# Designing a minibinder against a bacterial TNase-like domain-containing protein

The target was a bacterial TNase-like domain-containing protein.

Target sequence: MIGAVIMCLVVAASDADTVRCADGRRVRLAGISALERDGSCNSRPYCPAMRHKQAQPIAARLTLGRTIAFRVVGKSYDRDVGENKALRCALVQSGAAVEWPRYMRRYRLRGCGR

Starting binder: SAEALIREVKRKLEELTRARRRGEVDRREALRILDRLGRELERKMRGMSEEEVERVLAEADRLARRVFR

Predicted starting complex, target first:
């Protein structure tokens, strides 16, 4: 399903799976999960080993100050769920996040190897 | 076609980047231009395959990174 495209100038990367755009919108990255600040994992048994303290700076380096094109695939509370395969795969390859199979299927996302 | 849309996106983003570097477009106007491009992409990608959409968005992402550098 083709949805809206957000051209997001990233002004905040509060954790490894969520960014805030200059226009105030929050984008949750589709299909992945990062550990919460307290180390909890909402995606068990699919949990990254990397703690928030190390994961957030990696996500920040990949996103802050850049304009990223997200395809909106869903909504989660007050956030758009946005897909960008290059960003998702960079975060997974770094260990900052893991793919979450239920949501990879739900949003029909292609895995990082193909 | 996805190729035609990619060429159009490239032209627009390269022009915006040049205009930014020359000081002709400020941050707020650049954000408005990018928002308009996002709406245009949604419209023009209707009916494209998932693979075509991925190609268009990958190129838009690559080019858009330069707008505020």
């Amino acid at each position: 399903m083709i949805g809206a495209v957000i051209m997001c100038l990233v002004v905040a990367a509060s954790d490894a799976d969520t960014v805030r755009c200059a226009d105030g919108r929050r984008v949750r990255l589709a299909g992945i999960s990062a550990l919460e600040r307290d180390g909890s994992c909402n995606s068990r048994p699919y949990c990254p080993a990397m703690r928030h303290k190390q994961a957030q700076p990696i996500a920040a380096r990949l996103t802050l100050g850049r304009t990223i094109a997200f395809r909106v695939v869903g909504k989660s509370y007050d956030r758009d769920v946005g897909e960008n395969k290059a960003l998702r795969c960079a975060l997974v390859q770094s260990g900052a996040a893991v793919e979450w199979p239920r949501y990879m299927r739900r949003y029909r996302l292609r895995g990082c190897g193909r | 076609s996805a190729e035609a849309l990619i060429r159009e996106v490239k032209r627009k983003l390269e022009e915006l980047t040049r205009a930014r570097r020359r000081g002709e477009v400020d941050r707020r106007e650049a954000l408005r231009i990018l928002d308009r491009l996002g709406r245009e992409l949604e419209r023009k990608m209707r009916g494209m395959s998932e693979e075509e959409v991925e190609r268009v968005l990958a190129e838009a992402d690559r080019l858009a990174r330069r707008v505020f550098r």

All structures and binding effects described here came from computation, not from measurement.

## Helices 2 and 3 against the target's strands

Trial 1 made the change A60Y in binder helix 3, where the alanine had no steady contact with the target. It was predicted to weaken binding. The tyrosine packed against target M7 and T67, but the binder sat in a different pose, suggesting that the ring did not fit the original arrangement. The starting design remained the incumbent, the best design so far.

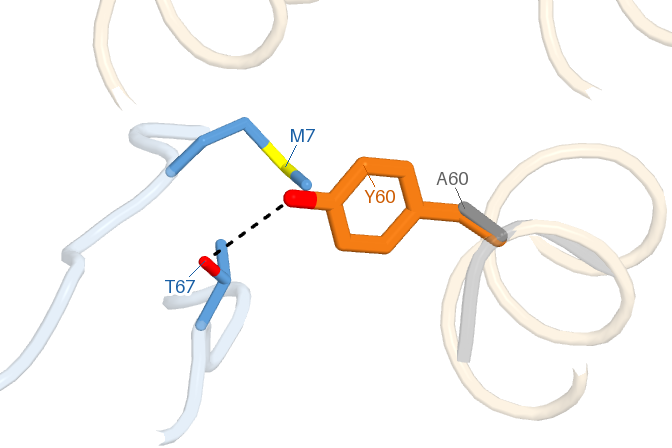
A60Y near target M7 and T67, with the old binder laid onto the new pose, the old side chain gray, the new one orange and target residues blue. In every panel, a dashed line is a polar contact in that particular model; the text follows the consensus of the predictions, so the two can differ.

Trial 2 combined L34E/L57F/R69F. Binder L34 had packed on target M7 and L57 on target V5 and R71, while the binder's terminal R69 lay near the like charge of target R66. The set was predicted to be severely damaging. No reliable pose emerged. Placing a carboxylate against methionine may have been costly, though the phenylalanines could also have contributed.

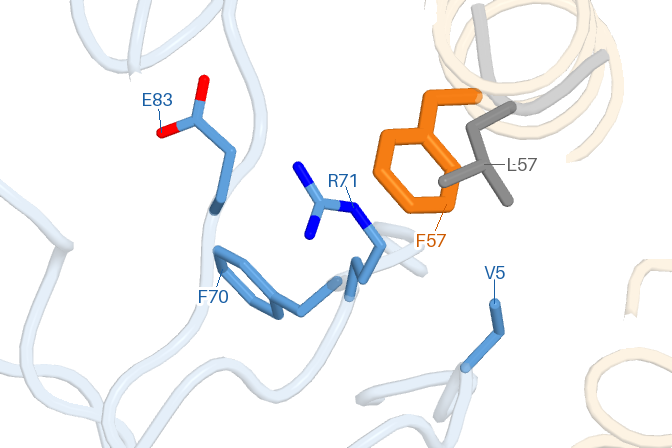
L57F with target V5, F70, R71 and E83.

In trial 3, M45A shortened a helix 2 side chain that only grazed target V5. The prediction was weaker binding. Alanine made no steady target contact. So small a loss hardly explained the result, and the methionine may also have supported the binder's own helix packing.

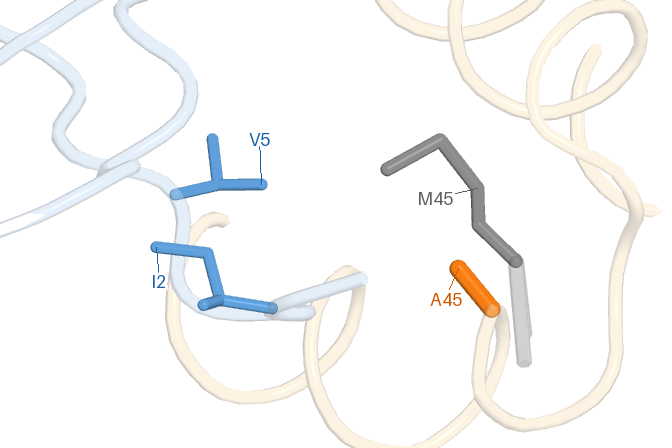
M45A beside target I2 and V5.

Trial 4 introduced E50R/A60W/D61Y. Binder E50 had brushed target R110, A60 had no steady partner, and D61 had hydrogen-bonded to target N84 and the backbone of target A69. Binding was predicted to weaken sharply, and the complex could not be modelled with confidence. Neighbouring aromatic rings may have crowded a site suited to a short polar group, while the new arginine risked repelling target R110.

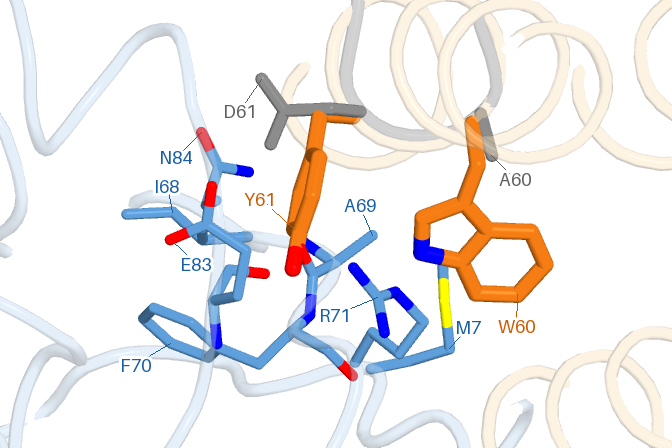
D61Y and A60W, overlaid on the earlier pose, near target M7, A69 and N84.

Trial 5 tested E42D, at a binder glutamate that packed against target G3 and A4. This change was predicted to be damaging. Aspartate kept the contact with A4 but lost G3. Since the charge was unchanged, the side chain's reach probably mattered.

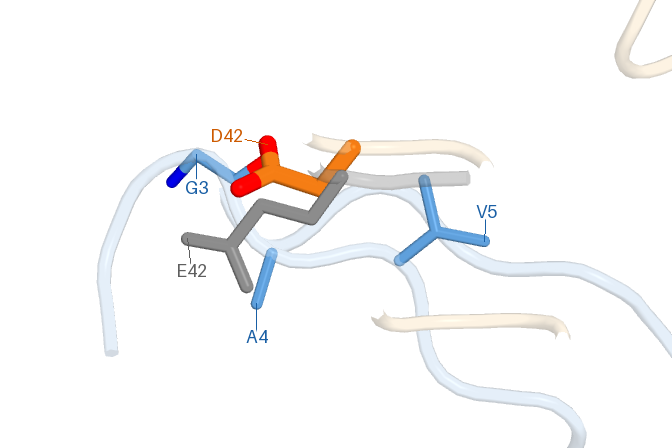
E42D alongside target G3, A4 and V5.

Trial 6 brought together L31K/L34Y/D61G. Binder L31 had rested on target L9 and A22, L34 on target M7, and D61 had supplied the hydrogen bonds to target A69 and N84. A large loss of binding was predicted, with no dependable pose. Each change offered a possible cause: charge on a hydrophobic patch, extra bulk against M7, or a glycine that lacked a bonding side chain and could loosen the helix.

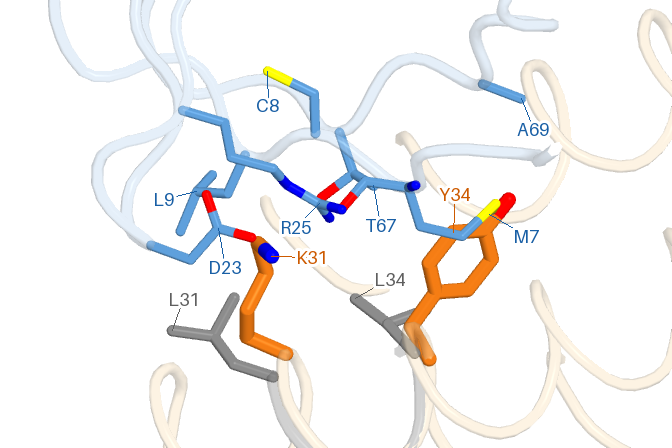
L34Y and L31K, overlaid on the earlier pose, near target M7, L9 and D23.

Trial 7 made E42L/E50D/E51Q. Binder E42 had lain against target G3 and A4, and E50 and E51 had lightly touched target R110. Together the changes were predicted to be highly damaging, and the binder's placement became uncertain. Removing negative charge may have reduced attraction to this arginine-rich target, but no single change could be blamed.

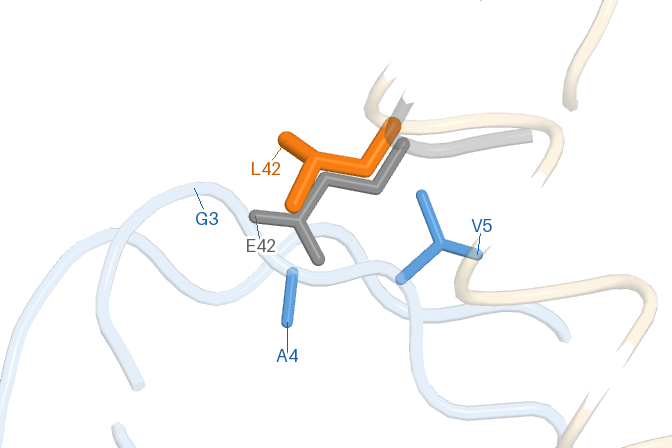
E42L with target G3, A4 and V5.

In trial 8, L31E/D61K/F68N replaced the binder's L31 and F68, which both packed on target L9, and its D61, which bonded to target A69 and N84. The combination was predicted to weaken binding greatly. It gave no trustworthy pose. Plausibly, L9 lost its hydrophobic cover, while lysine was too long for the polar site and could not accept hydrogen bonds.

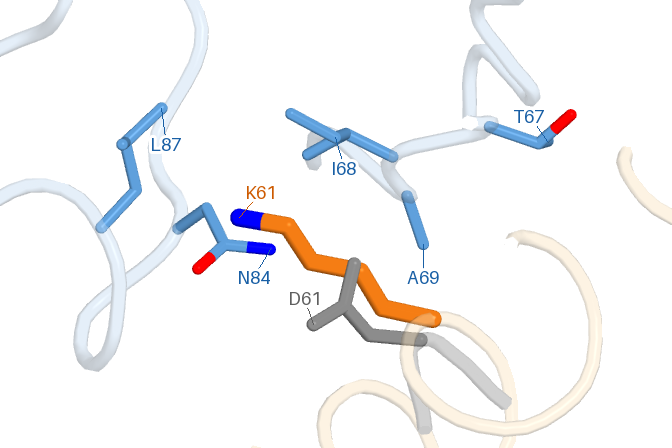
D61K, overlaid on the earlier pose, near target T67, I68, A69 and N84.

## Helix 3 and the neighbouring contacts of helix 2

Trial 9 tested A64V, where the binder's alanine packed on target T67. The change was predicted to strengthen binding. Valine kept that contact and reached target M7, while binder L37 gained packing on M7 and binder V53 on target R71. A modest increase in hydrophobic volume apparently helped the surfaces fit together. This variant became the incumbent.

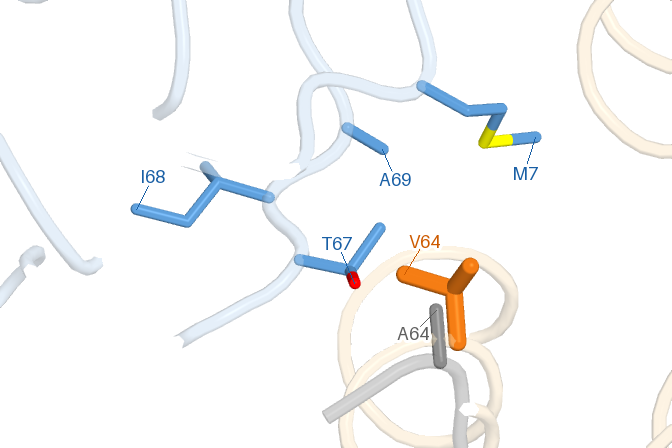
A64V among target M7, T67, I68 and A69.

Trial 10 added E54D/D61S/R65T. In the incumbent, E54 formed salt bridges with target K85 and R110, D61 bonded to target A69 and N84, and R65 lay near the like charge of target R66. The set was predicted to be tolerated, leaving binding about the same, and was not carried forward.

Serine preserved the hydrogen bonds of D61, and threonine packed on target R66 and bonded to the backbone of target T67. However, D54 traded the K85 salt bridge for simple packing and lay near the negative charge of target E83. Binder V53 and V64 also lost their contacts with target R71 and M7, respectively. Gains and losses may have cancelled.

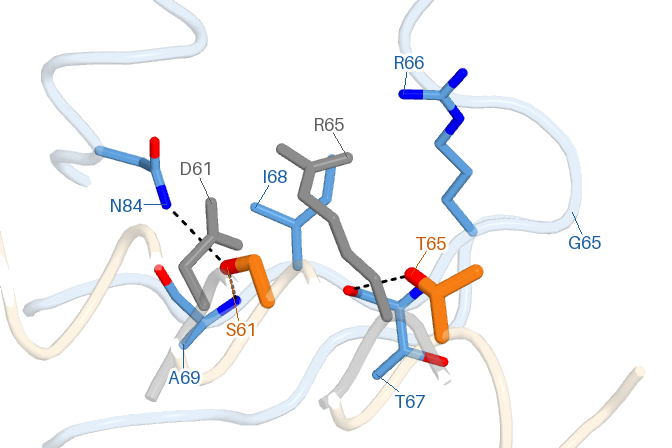
D61S and R65T with target R66, T67, A69 and N84.

Trial 11 tried L34V/E42L/R65K, altering the binder residues that packed on target M7, packed on target G3 and A4, and faced target R66, respectively. Predicted binding fell steeply, and no convincing pose was found. Valine may have been too short to cover M7, and lysine retained the positive charge beside R66. E42L had also appeared in trial 7, which made it a suspect without isolating it.

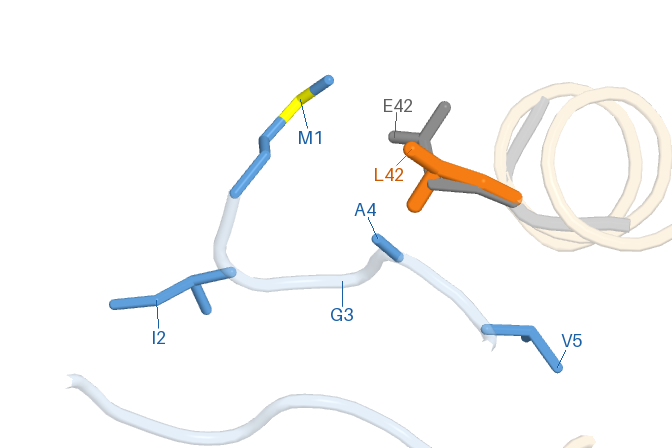
E42L, overlaid on the earlier pose, near target G3, A4 and V5.

Trial 12 combined L31M/E50Q/D61S. In the incumbent, L31 only skimmed target L9 and A22, E50 formed a salt bridge with target R71, and D61 bonded to target A69 and N84. These changes were predicted to be very damaging. M31 merely grazed target M7, Q50 exchanged the salt bridge for packing on target R110 and a hydrogen bond to the target's R108 backbone, and binder V64 lost M7. Serine again kept the hydrogen bonds, so the changes at 31 and 50 were the likelier causes.

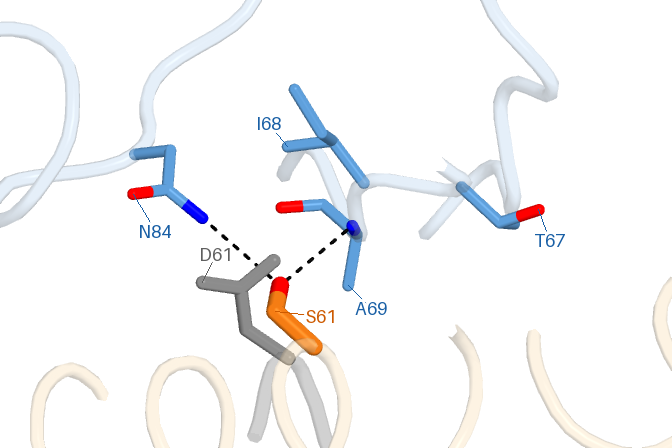
D61S with target T67, I68, A69 and N84.

Trial 13 introduced D35P/G38K/E54D. Binder D35 had formed a salt bridge with target R25, G38 had sat just within reach of target V5, and E54 had paired with target K85 and R110. The trio was predicted to weaken binding drastically, leaving no credible pose. Proline could have disrupted helix 2 as well as removing the salt bridge, and lysine may have lacked room where glycine had been.

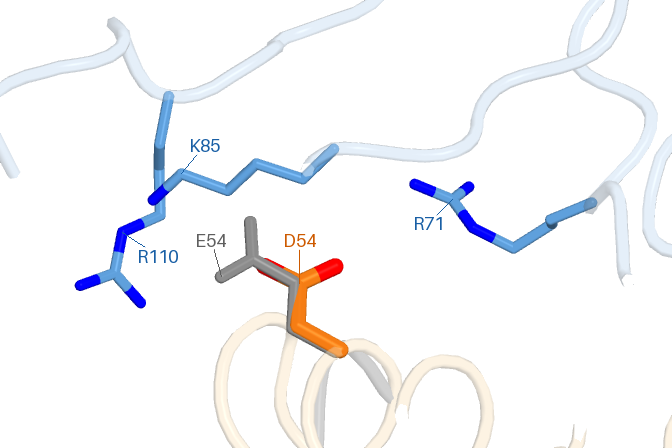
E54D, overlaid on the earlier pose, near target R71, K85 and R110.

Trial 14 examined E54D alone, shortening the glutamate that bridged target K85 and R110 and packed on R110. On its own, the change was predicted to weaken binding. Aspartate retained only the R110 salt bridge, and binder V53 lost contact with target R71. In this setting the longer acid apparently fitted better, which suggested that D61S and R65T had together offset a penalty in trial 10.

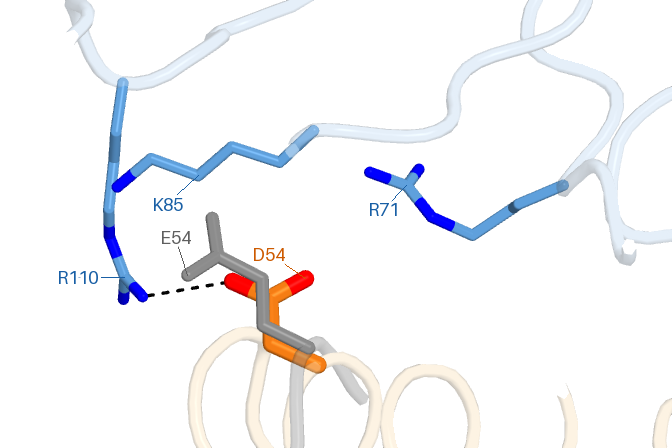
E54D with target R71, K85 and R110.

Trial 15 made G38A/E42V/F68Y. Binder G38 had lightly contacted target V5, E42 had packed on target G3 and A4, and F68 on target L9. The changes were predicted to do heavy damage, and the pose could not be assigned reliably. Even an added methyl at 38 might have crowded the strand, valine lacked glutamate's reach and charge, and tyrosine brought a hydroxyl toward a hydrophobic patch. Their separate effects were unknown.

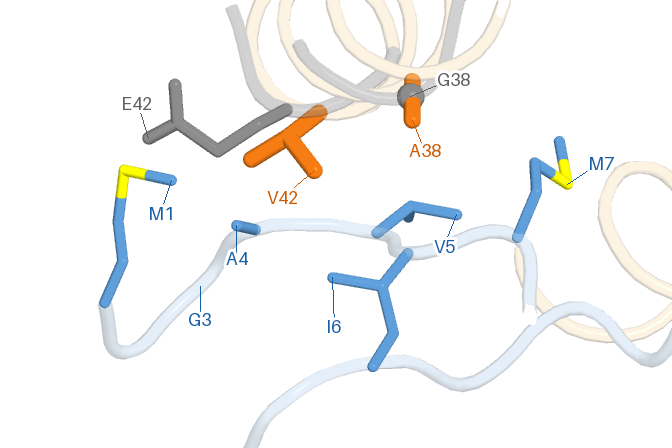
E42V and G38A near target G3, A4, V5 and M7.

## Helix 3 along target R66 to R71 and the adjoining loops

Trial 16 applied E54I/L57M/R65T. Binder E54 had made salt bridges with target K85 and R110, L57 had packed on target V5 and R71, and R65 had faced the like charge of target R66. The combination was predicted to be advantageous and became the incumbent.

Isoleucine gave up the salt bridges but still packed on R110. M57 extended its packing to target A69 and F70, T65 hydrogen-bonded to target R66, and binder V64 gained target I68. A flexible methionine following the strand, together with relief of charge repulsion, may have outweighed the lost ion pairs, although no change was isolated.

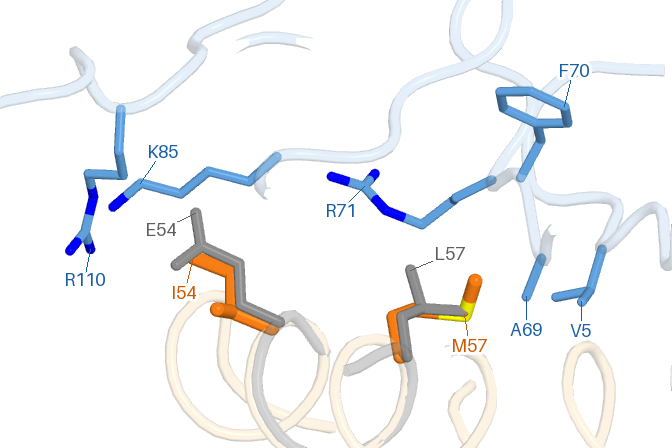
L57M and E54I with target V5, A69, F70, R71 and R110.

Trial 17 made I54D/D61S/V64A. In the incumbent, I54 packed on target R110, D61 packed on target A69 and bonded to its backbone and to N84, and V64 touched target M7, T67 and I68. Binding was predicted to strengthen, and this variant became the incumbent.

S61 kept the hydrogen bonds and packed on target I68, while T65 gained packing on target R66 and a bond to the T67 backbone. D54 packed on target K85 but lay near the like charge of E83, and A64 retained only T67. Binder L37, E42 and V53 lost contacts with target M7, A4 and R71, respectively. Smaller side chains may have let helix 3 settle against the strand, but the contacts did not fully explain the gain. Earlier trials had favored valine at 64 and glutamate at 54, so those preferences seemed to depend on neighbouring residues.

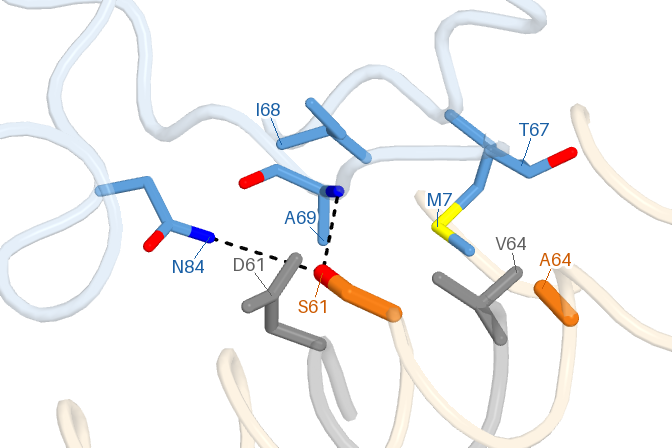
D61S and V64A with target M7, T67, I68, A69 and N84.

## The interface as a whole

The best design was that of trial 17, which differed from the start by E54D/L57M/D61S/R65T. It was predicted to bind far more strongly than the starting binder, through a confidently modelled interface.

Final binder: SAEALIREVKRKLEELTRARRRGEVDRREALRILDRLGRELERKMRGMSEEEVDRVMAEASRLATRVFR

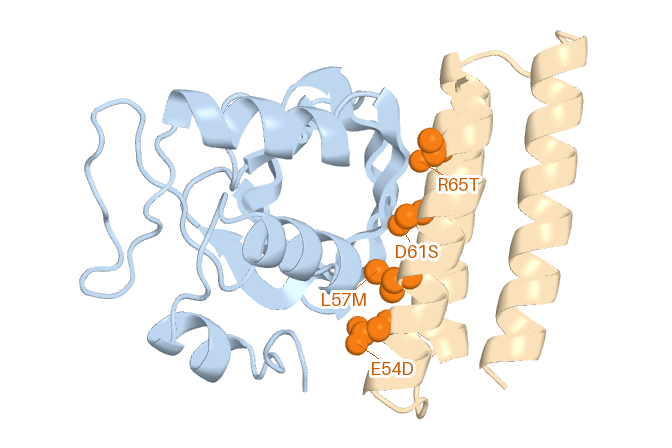
The whole final complex, with the target pale blue, the binder pale orange and the side chains that differ from the start as orange spheres.

The predictions favored hydrophobic cover for the target's V5, M7 and L9 strand, supplied by binder L41 and M57 on V5, L34 on M7, and L31 and F68 on L9. Along the target's T67 to R71 strand, they favored flexible methionine at binder position 57, a short hydrogen-bonding side chain at 61, a small nonpolar one at 64, and neutral threonine at 65, beside target R66. At the edges, the favored design kept full-length E42 against target G3 and V5, with binder D35 and E50 paired to target R25 and R110. Position 54 could be acidic or hydrophobic, depending on its neighbours.

The predictions argued against an aromatic ring at binder position 60 and against shortening E42 or M45. More tentatively, because the changes came in groups, they disfavored charge at 31 or 34, polar groups at 68, added bulk at 38 or 61, and proline within helix 2.